Designing an antibody Fv against a PilZ domain protein

The target is a PilZ domain-containing protein from Planctomyces sp. SH-PL14.

Target sequence: MSLIPEPYPEGMLVLSRSVRESFVVDESIVFTVRRIGTIRATLVRTTADMPFGAEVEIHVDGLRDIGPGLRAVMFPSRPGRIRIGVVASPERHIRRLNPFERPVRPRPPSHDGTASP

Starting Fv: VH: QVQLVQSGAEVKETGESLNISCKVSGNSSSYFTVSWVRQMPGNGLEWMGRIIAVLNETNYRPSFQGHVTISADKSTSTAYLQWRSLKASDTAMYYCARPVIVYSKDRGKLERYSIWGQGTMVTVSS VL: EIVMTQSPLTLPVTPGAPASISCRSSQSLVDDDGDTLLDWYLQKPGQSPQLLIYLASNRASGVPDRFSGSGSGTDFTLKISRVEAEDVGVYYCMQSLQDLDFGQGTRLEIK

Modelled complex:
Amino acid sequence: MSLIPEPYPEGMLVLSRSVRESFVVDESIVFTVRRIGTIRATLVRTTADMPFGAEVEIHVDGLRDIGPGLRAVMFPSRPGRIRIGVVASPERHIRRLNPFERPVRPRPPSHDGTASP
Amino acid sequence: QVQLVQSGAEVKETGESLNISCKVSGNSSSYFTVSWVRQMPGNGLEWMGRIIAVLNETNYRPSFQGHVTISADKSTSTAYLQWRSLKASDTAMYYCARPVIVYSKDRGKLERYSIWGQGTMVTVSS
Amino acid sequence: EIVMTQSPLTLPVTPGAPASISCRSSQSLVDDDGDTLLDWYLQKPGQSPQLLIYLASNRASGVPDRFSGSGSGTDFTLKISRVEAEDVGVYYCMQSLQDLDFGQGTRLEIK
């Protein structure tokens, strides 16, 4: 909890990233920032069964599905950066990849590899 | 659907405080961003600032910084515009708005929506 | 802050005639995704502003096709192919690239 400076809505984690930076969910689903617009941004979602990734789009002022049990919204930031609010259940593990951390090959999706209803 | 419902007209004297409100009706989410827009009599629209309620973060046009306070109550989905001490030049119509809502219908096609409150007329006499 | 300059400020039009309103921005409104963050609003007498055109050229839901928007970069145009009495009001361009800024408004009048 030491890295959460202000109250967030229950279940949302806010991450600041630049283009080409990533965060990872459950050590298996990697999201890499590809493009940052003013009202939308593009992330590349990479998993073990999709190693080249698929683009997902997030928008200002609205949550969008980005993967199984994962929703995200963007918030304004300074030029060249994006703030991403990720909404997930508390048992999901979400962390930044460090700049000198080698990209981890995503593990196969476990219980989250199926489409939601 | 989602509506912005503003508090009623106000007649005040210089030096009085005022708090006007903007309720986001039809949505119980704490996810809302609301801008305040001033329209002085006979004049155009002027963005004053916004609040991103989930972050409790405000941004002001510099000319309004320190002269008004924008805030929100997430539990009631209500945004506020407040003055500590009104001036005659504060006489204006005040709108709350969500002018930058974005929706993607499919494959990179964006639609934009705009939702505006009905306005709150504030009259300040000296 | 981006300066938004409209012309003309007052536009008298004969019913059925075309109308054209210009908007210029002090800097490009194109973002890194290639979106042009310029919208057009109409404020009819006694009403709140309503969205007409978004992202330079897209009509908002319910807006008649006699309204069209064009332009990119710093120069934008709103056109009404045949002005009707219900089109009376003040037209504003608005940028949303950096916060929000409105143009001064163009008052459309039937002469």

The site spans the target's loop around Thr38 and Ile39, charged residues including Arg40 and Asp61, and a hydrophobic patch around Phe75. Numbering is sequential along each chain, and antibody residues are marked VH or VL. All structures and binding effects here are computed, so however plausible, they remain unmeasured predictions.

1. VH Leu55, in CDR-H2, rests on target Val14 and Phe75, while VH Gly108 grazes Arg40. What's the predicted binding verdict on VH L55V + G108A? Result: Unfavorable, with much weaker binding and no reliable pose. Valine may fall short of the patch, or alanine may strain CDR-H3.

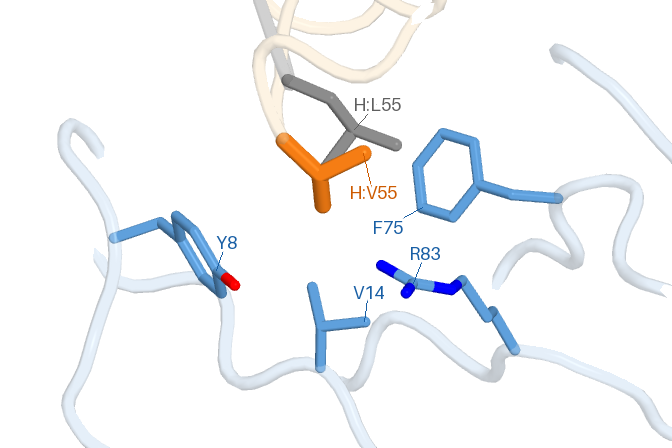
VH L55V near target Tyr8, Val14, Phe75 and Arg83, with the old side chain gray, the new one orange and target residues blue. Only one of the repeated predictions is pictured each time, with dashes for its possible hydrogen bonds; the description keeps to bonds found in a majority of the models.

2. VH Ser104 brushes target Glu57, His59 and Arg64, VH Gly108 grazes Arg40, and VL Asp31 hydrogen-bonds to Thr38's backbone. What's the verdict on VH S104Q + G108A + VL D31Q? Result: Predicted binding is far weaker, and placement is uncertain. Glutamine may be too long for that backbone bond, though G108A is again a suspect.

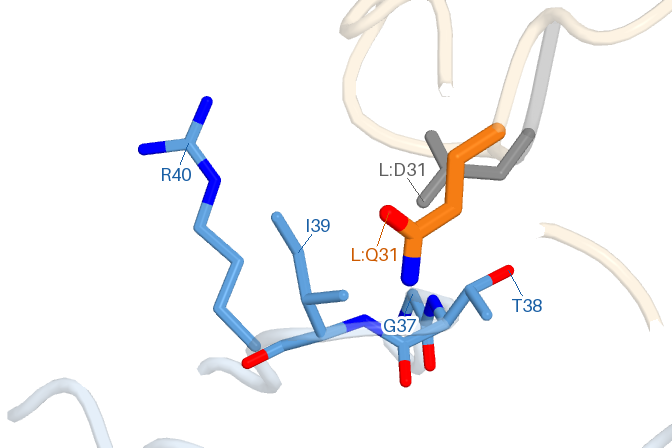
VL D31Q, overlaid on the earlier pose, beside target Gly37 through Arg40.

3. VH Pro99 and VL Gln98, in the two CDR3 loops, have no steady target contact. With VH P99F + VL Q98Y, is predicted binding tightened or loosened? Result: Tightened, and this becomes the current lead. The new rings only brush target Asp61 and Pro79, so the benefit may be indirect. The pose shifts, setting VH Val100 against Asp61 and VH Ile101 against Ile39, while VH Arg98 loses its salt bridge to Asp61.

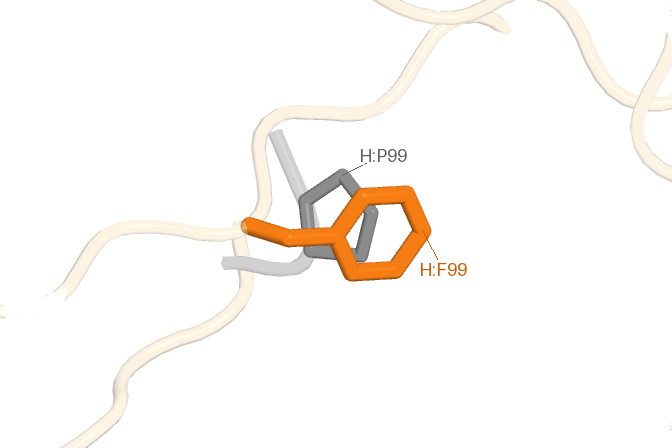
VH P99F, with the old binder laid onto the new pose and no target residue close enough to draw.

4. VH Ser29 and Arg112 make no lasting contact, and VL Leu37 lies against target Thr38. Does modelled binding get worse or better with VH S29D + R112F + VL L37I? Result: Most likely neither, so the lead stands. VL Ile37 keeps Thr38 and VH Phe112 reaches Ile39, but lost CDR-H3 contacts with Val60 and Asp61 may cancel the gain.

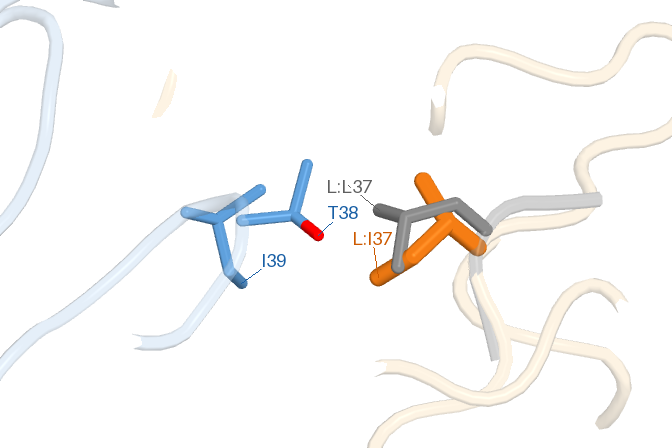
VL L37I beside target Thr38 and Ile39.

5. VH Tyr103 leans on target His59, VH Leu110 covers Ile39, Arg40 and His59, and VH Ile115 grazes Leu3. Is the computed effect of VH Y103E + L110R + I115E on affinity positive, negative or null? Result: Strongly negative, without a dependable pose. Three charges replace packing side chains, and the arginine may repel target Arg40.

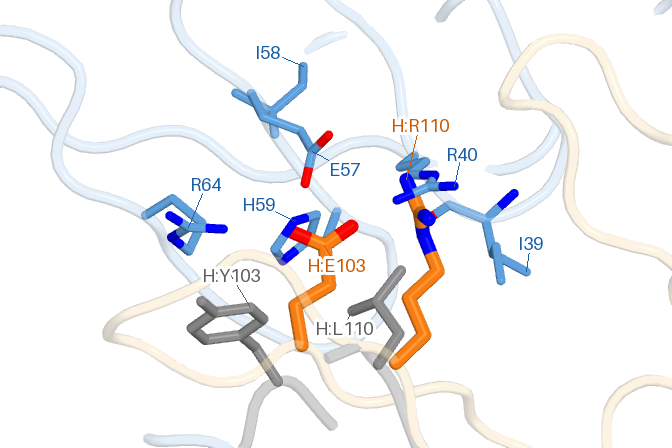
VH Y103E + L110R, overlaid on the earlier pose, near target Ile39, Arg40, Glu57 and His59.

6. VH Tyr31 lies along target Pro5 through Tyr8, bonding to Glu6's backbone. VH Leu110 and VL Leu55 both touch Ile39. What's the predicted verdict on VH Y31L + L110S + VL L55V? Result: Very unfavorable, with no convincing docking. Shrinking both leucines plausibly uncovers hydrophobic Ile39, although no change is tested alone.

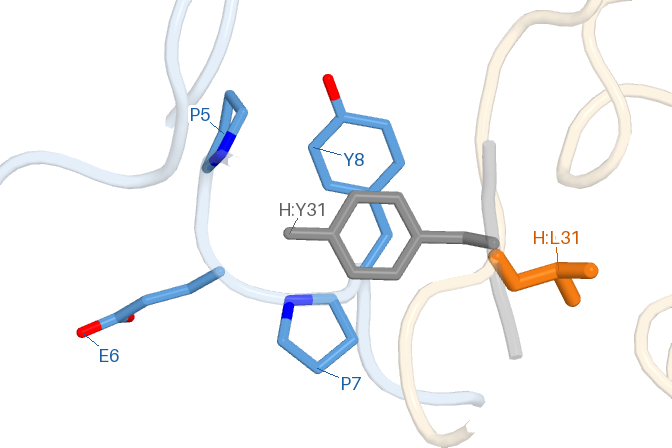
VH Y31L beside target Pro5 through Tyr8.

7. VH Val54 contacts target Tyr8 and Phe75, and VH Val100 contacts Asp61. VH Ile101 sits on Ile39 and Val60, its backbone bonding to Asp61. What's the verdict on VH V54L + V100R + I101L? Result: Binding is expected to drop sharply, and the pose is unresolved. Arginine could pair with Asp61 in principle, but these snug positions may resist longer or differently branched side chains.

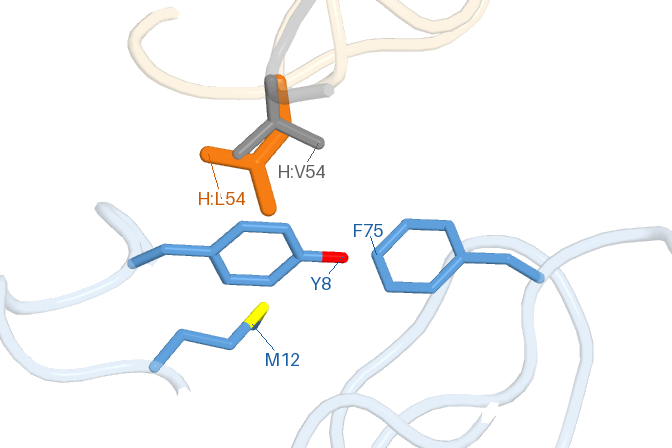
VH V54L near target Tyr8, Met12 and Phe75.

8. VH Tyr103 and Leu110 share target His59, and VL Tyr98 skims Pro79. With VH Y103Q + L110E + VL Y98F, is predicted binding tightened or loosened? Result: Greatly loosened, by the look of it, with no trustworthy pose. Polar replacements may strip His59 of its aromatic and aliphatic cover.

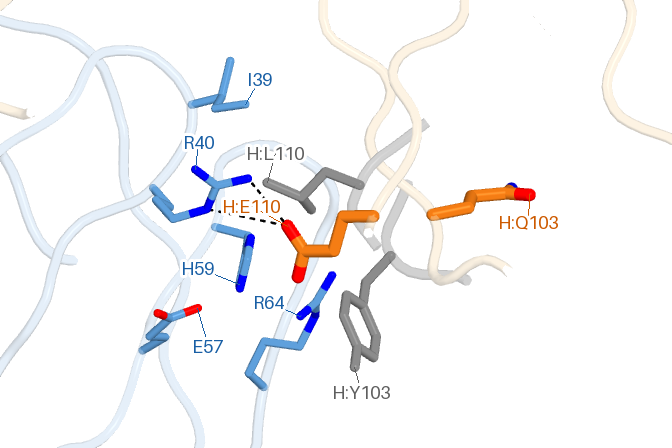
VH L110E + Y103Q near target Ile39, Arg40, Glu57 and His59.

9. VH Leu55 meets target Phe75, VH Arg98 grazes Pro5, and VH Ile101 holds Ile39, Val60 and Asp61. Does modelled binding get worse or better with VH L55Y + R98K + I101Q? Result: Much worse, most likely, and the Fv cannot be placed confidently. Tyrosine may fit poorly against Phe75, and glutamine may suit its nonpolar neighbors less than isoleucine does.

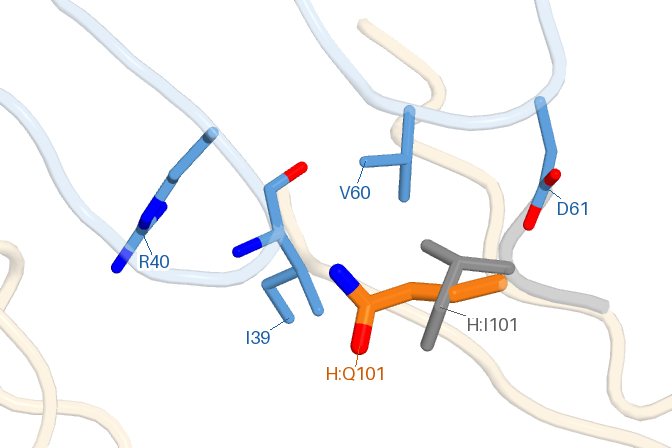
VH I101Q, overlaid on the earlier pose, near target Ile39, Arg40, Val60 and Asp61.

10. VH Tyr31 lines target Pro5 through Tyr8, VH Ile101 contacts Ile39, Val60 and Asp61, and VH Tyr103 meets His59. Is the computed effect of VH Y31P + I101R + Y103E positive, negative or null? Result: Heavily negative, leaving the pose in doubt. Burying two new CDR-H3 charges is a plausible cost.

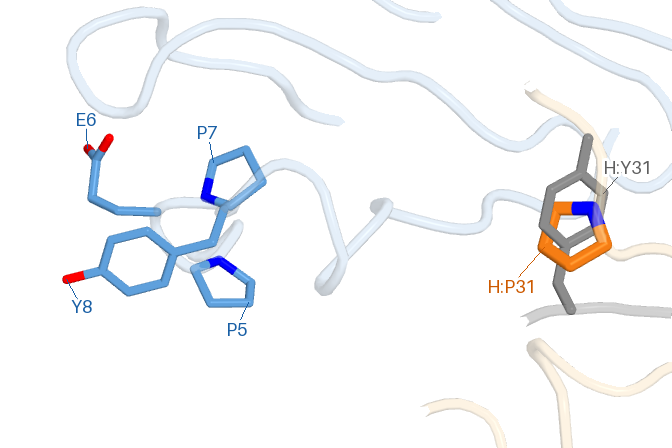
VH Y31P beside target Pro5 through Tyr8.

11. VH Phe99 brushes target Asp61, VL Asp32 skims Arg35 and Ile36, and VL Leu55 rests on Ile39. What's the predicted verdict on VH F99W + VL D32N + L55G? Result: Unfavorable, with far weaker binding. Tryptophan still only brushes Asp61, and both VL positions lose touch. VH Val100 leaves Asp61 and VH Ile101 leaves Val60, perhaps because the larger ring displaces CDR-H3.

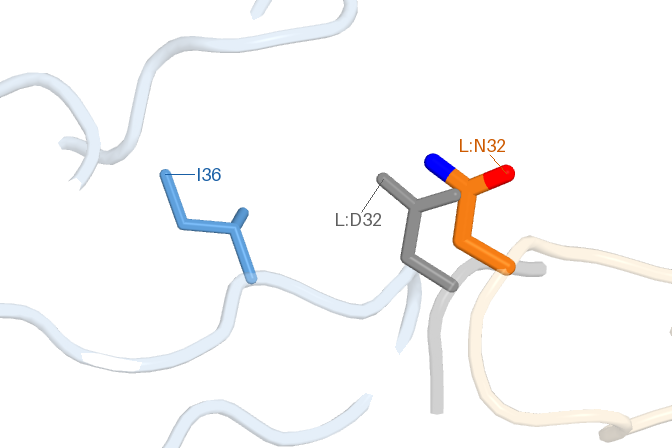
VL D32N beside target Ile36.

12. VH Tyr103 contacts target His59, while VL Asp31 touches Gly37 and hydrogen-bonds to Thr38's backbone and side chain. What's the verdict on VH Y103F + VL D31L? Result: Predicted binding falls steeply, with no settled pose. Leucine's side chain cannot make those bonds, though losing the tyrosine hydroxyl may also matter.

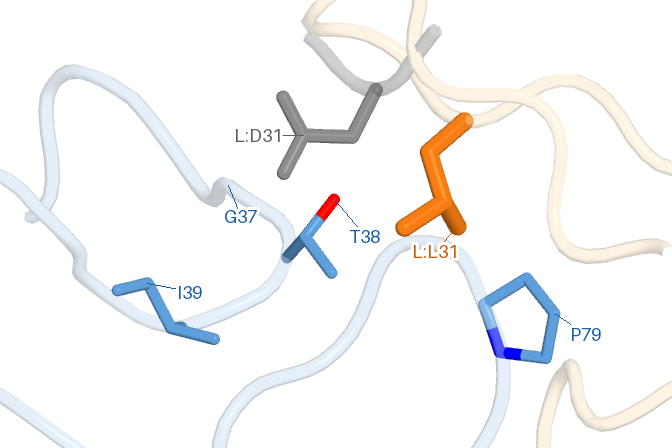
VL D31L near target Gly37, Thr38, Ile39 and Pro79.

13. VH Arg107 has no steady partner, and VL Leu37 touches target Thr38. With VH R107M + VL L37G, is predicted binding tightened or loosened? Result: Seemingly neither, and the lead is kept. Neither new residue engages the target, but VL Leu97 and Tyr98 now meet Thr38, possibly compensating.

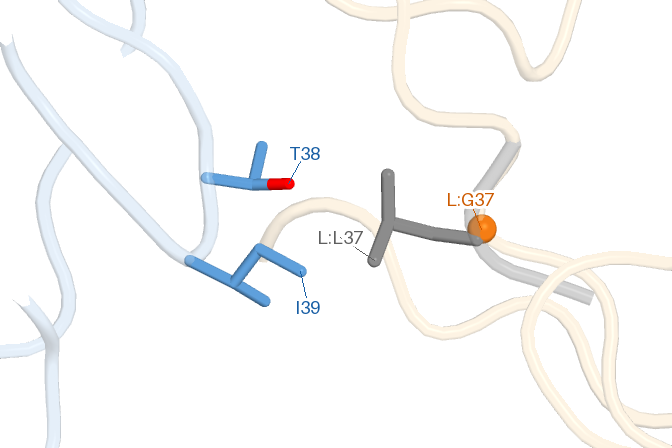
VL L37G beside target Thr38 and Ile39.

14. VH Glu57 forms a salt bridge with target Arg83, while VH Gly26 and Arg107 have no stable contacts. Does modelled binding get worse or better with VH G26N + E57S + R107N? Result: Far worse, most likely, with uncertain docking. Removing the bridge's negative charge is the simplest explanation, though unproven.

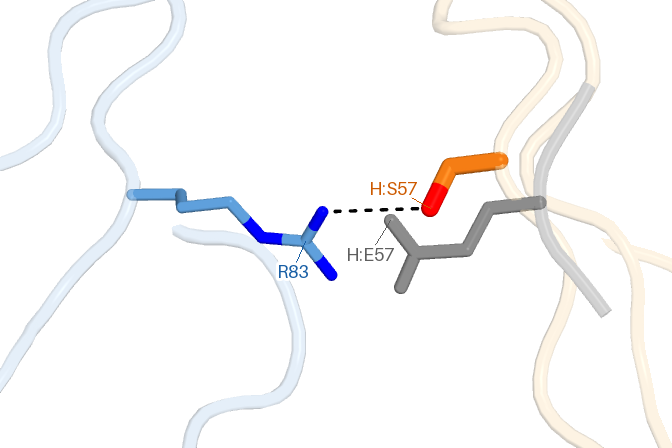
VH E57S beside target Arg83.

15. VH Tyr31 runs along target Pro5 through Tyr8, VL Asp32 skims Arg35 and Ile36, and VL Asp33 forms salt bridges with Arg35 and Arg40. Is the computed effect of VH Y31P + VL D32S + D33G positive, negative or null? Result: Positive, making this the current lead. VH Pro31 keeps only Tyr8, and VL Gly33 just grazes Arg35. However, VL Ser32 bonds to Ile36's backbone, VL Leu97's backbone bonds to Thr38, and VL Tyr98 reaches Arg78. Smaller CDR-L1 residues may allow a closer fit that outweighs the lost bridges. Proline's tolerance here points suspicion in design 10 toward CDR-H3.

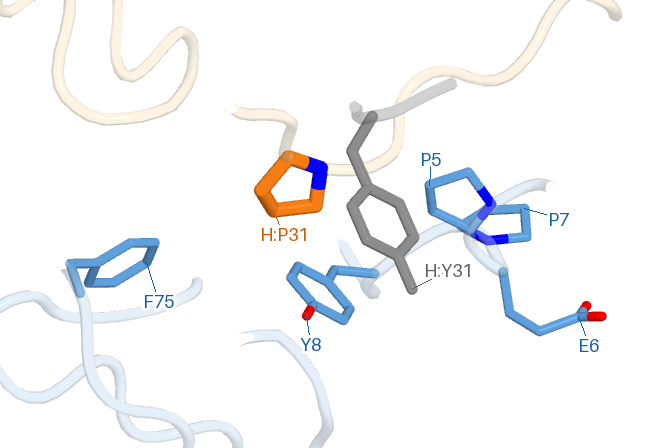
VH Y31P near target Pro5 through Tyr8 and Phe75.

16. VH Ile101 and Leu110 flank target Ile39, and VL Tyr98 lies on Arg78 and Pro79. What's the predicted verdict on VH I101H + L110E + VL Y98F? Result: Unfavorable, with weaker binding. Histidine preserves isoleucine's contacts, and phenylalanine slides to Pro76 through Arg78. Glutamate pairs with Arg40 and hydrogen-bonds to His59, but leaves Ile39 and approaches the target's like-charged Glu57, which may outweigh those gains.

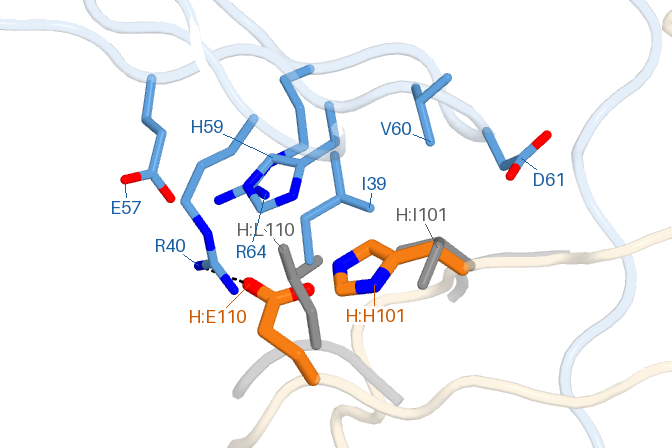
VH I101H + L110E near target Ile39, Arg40, Glu57, His59, Val60 and Asp61.

17. VH Phe99 grazes target Asp61, VH Leu110 covers Ile39, Arg40 and His59, and VL Ser32 bonds to Ile36's backbone. What's the verdict on VH F99W + L110Y + VL S32A? Result: Predicted binding is much weaker, and the pose shifts. Alanine loses the bond, tyrosine merely brushes Arg64, and tryptophan gains nothing. As in design 11, CDR-H3 contacts with Val60 and Asp61 disappear, suggesting that tryptophan is too bulky.

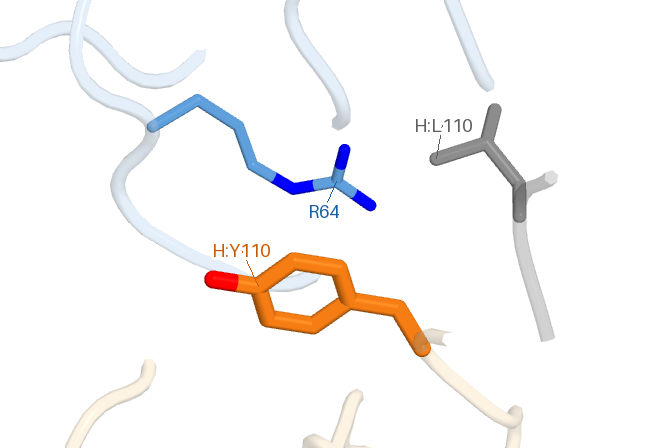
VH L110Y near target Arg64, with the old binder laid onto the new pose.

Design 15 is the best overall, carrying VH Y31P + P99F and VL D32S + D33G + Q98Y. Its modelled interface is confident, and its predicted binding is far better than the starting Fv's.

Final Fv: VH: QVQLVQSGAEVKETGESLNISCKVSGNSSSPFTVSWVRQMPGNGLEWMGRIIAVLNETNYRPSFQGHVTISADKSTSTAYLQWRSLKASDTAMYYCARFVIVYSKDRGKLERYSIWGQGTMVTVSS VL: EIVMTQSPLTLPVTPGAPASISCRSSQSLVDSGGDTLLDWYLQKPGQSPQLLIYLASNRASGVPDRFSGSGSGTDFTLKISRVEAEDVGVYYCMQSLYDLDFGQGTRLEIK

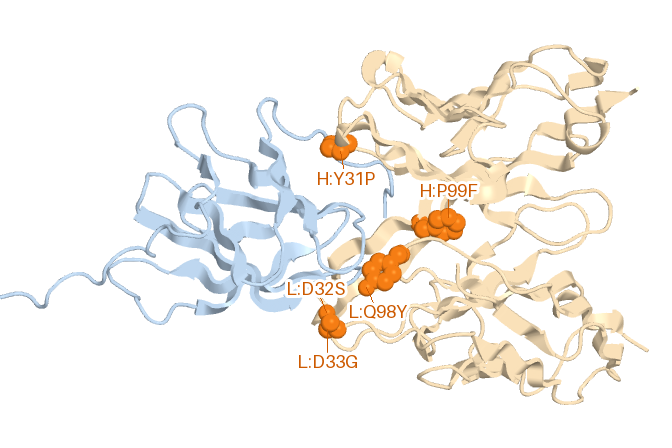
The final complex, with the target pale blue, the binder pale orange and side chains that differ from the start as orange spheres.

What does this target want from a binder? Changes always came in groups, so individual preferences are inferred. The predictions favor a hydrophobic center: VH Ile101, VH Leu110 and VL Leu55 around target Ile39, VH Tyr103 on His59, and VH Val100 beside the backbone bond from VH Ile101 to Asp61. Aliphatic VH Val54 and Leu55 cover Phe75, with phenylalanine at VH 99 and tyrosine at VL 98 completing the favored CDR3 loops.

Around that center, they favor short polar side chains, VL Asp31 and Ser32, bonding to the backbone of target Thr38 and Ile36. Acidic VH Glu57, VL Asp35 and VL Asp99 pair with target Arg83, Arg40 and Arg78, respectively, while the bridges from VL Asp33 appear expendable. The predictions disfavor new charges at CDR-H3 packing positions, tryptophan at VH 99, smaller residues at VL 55, and replacing VH Leu110, VH Tyr103 or VL Asp31.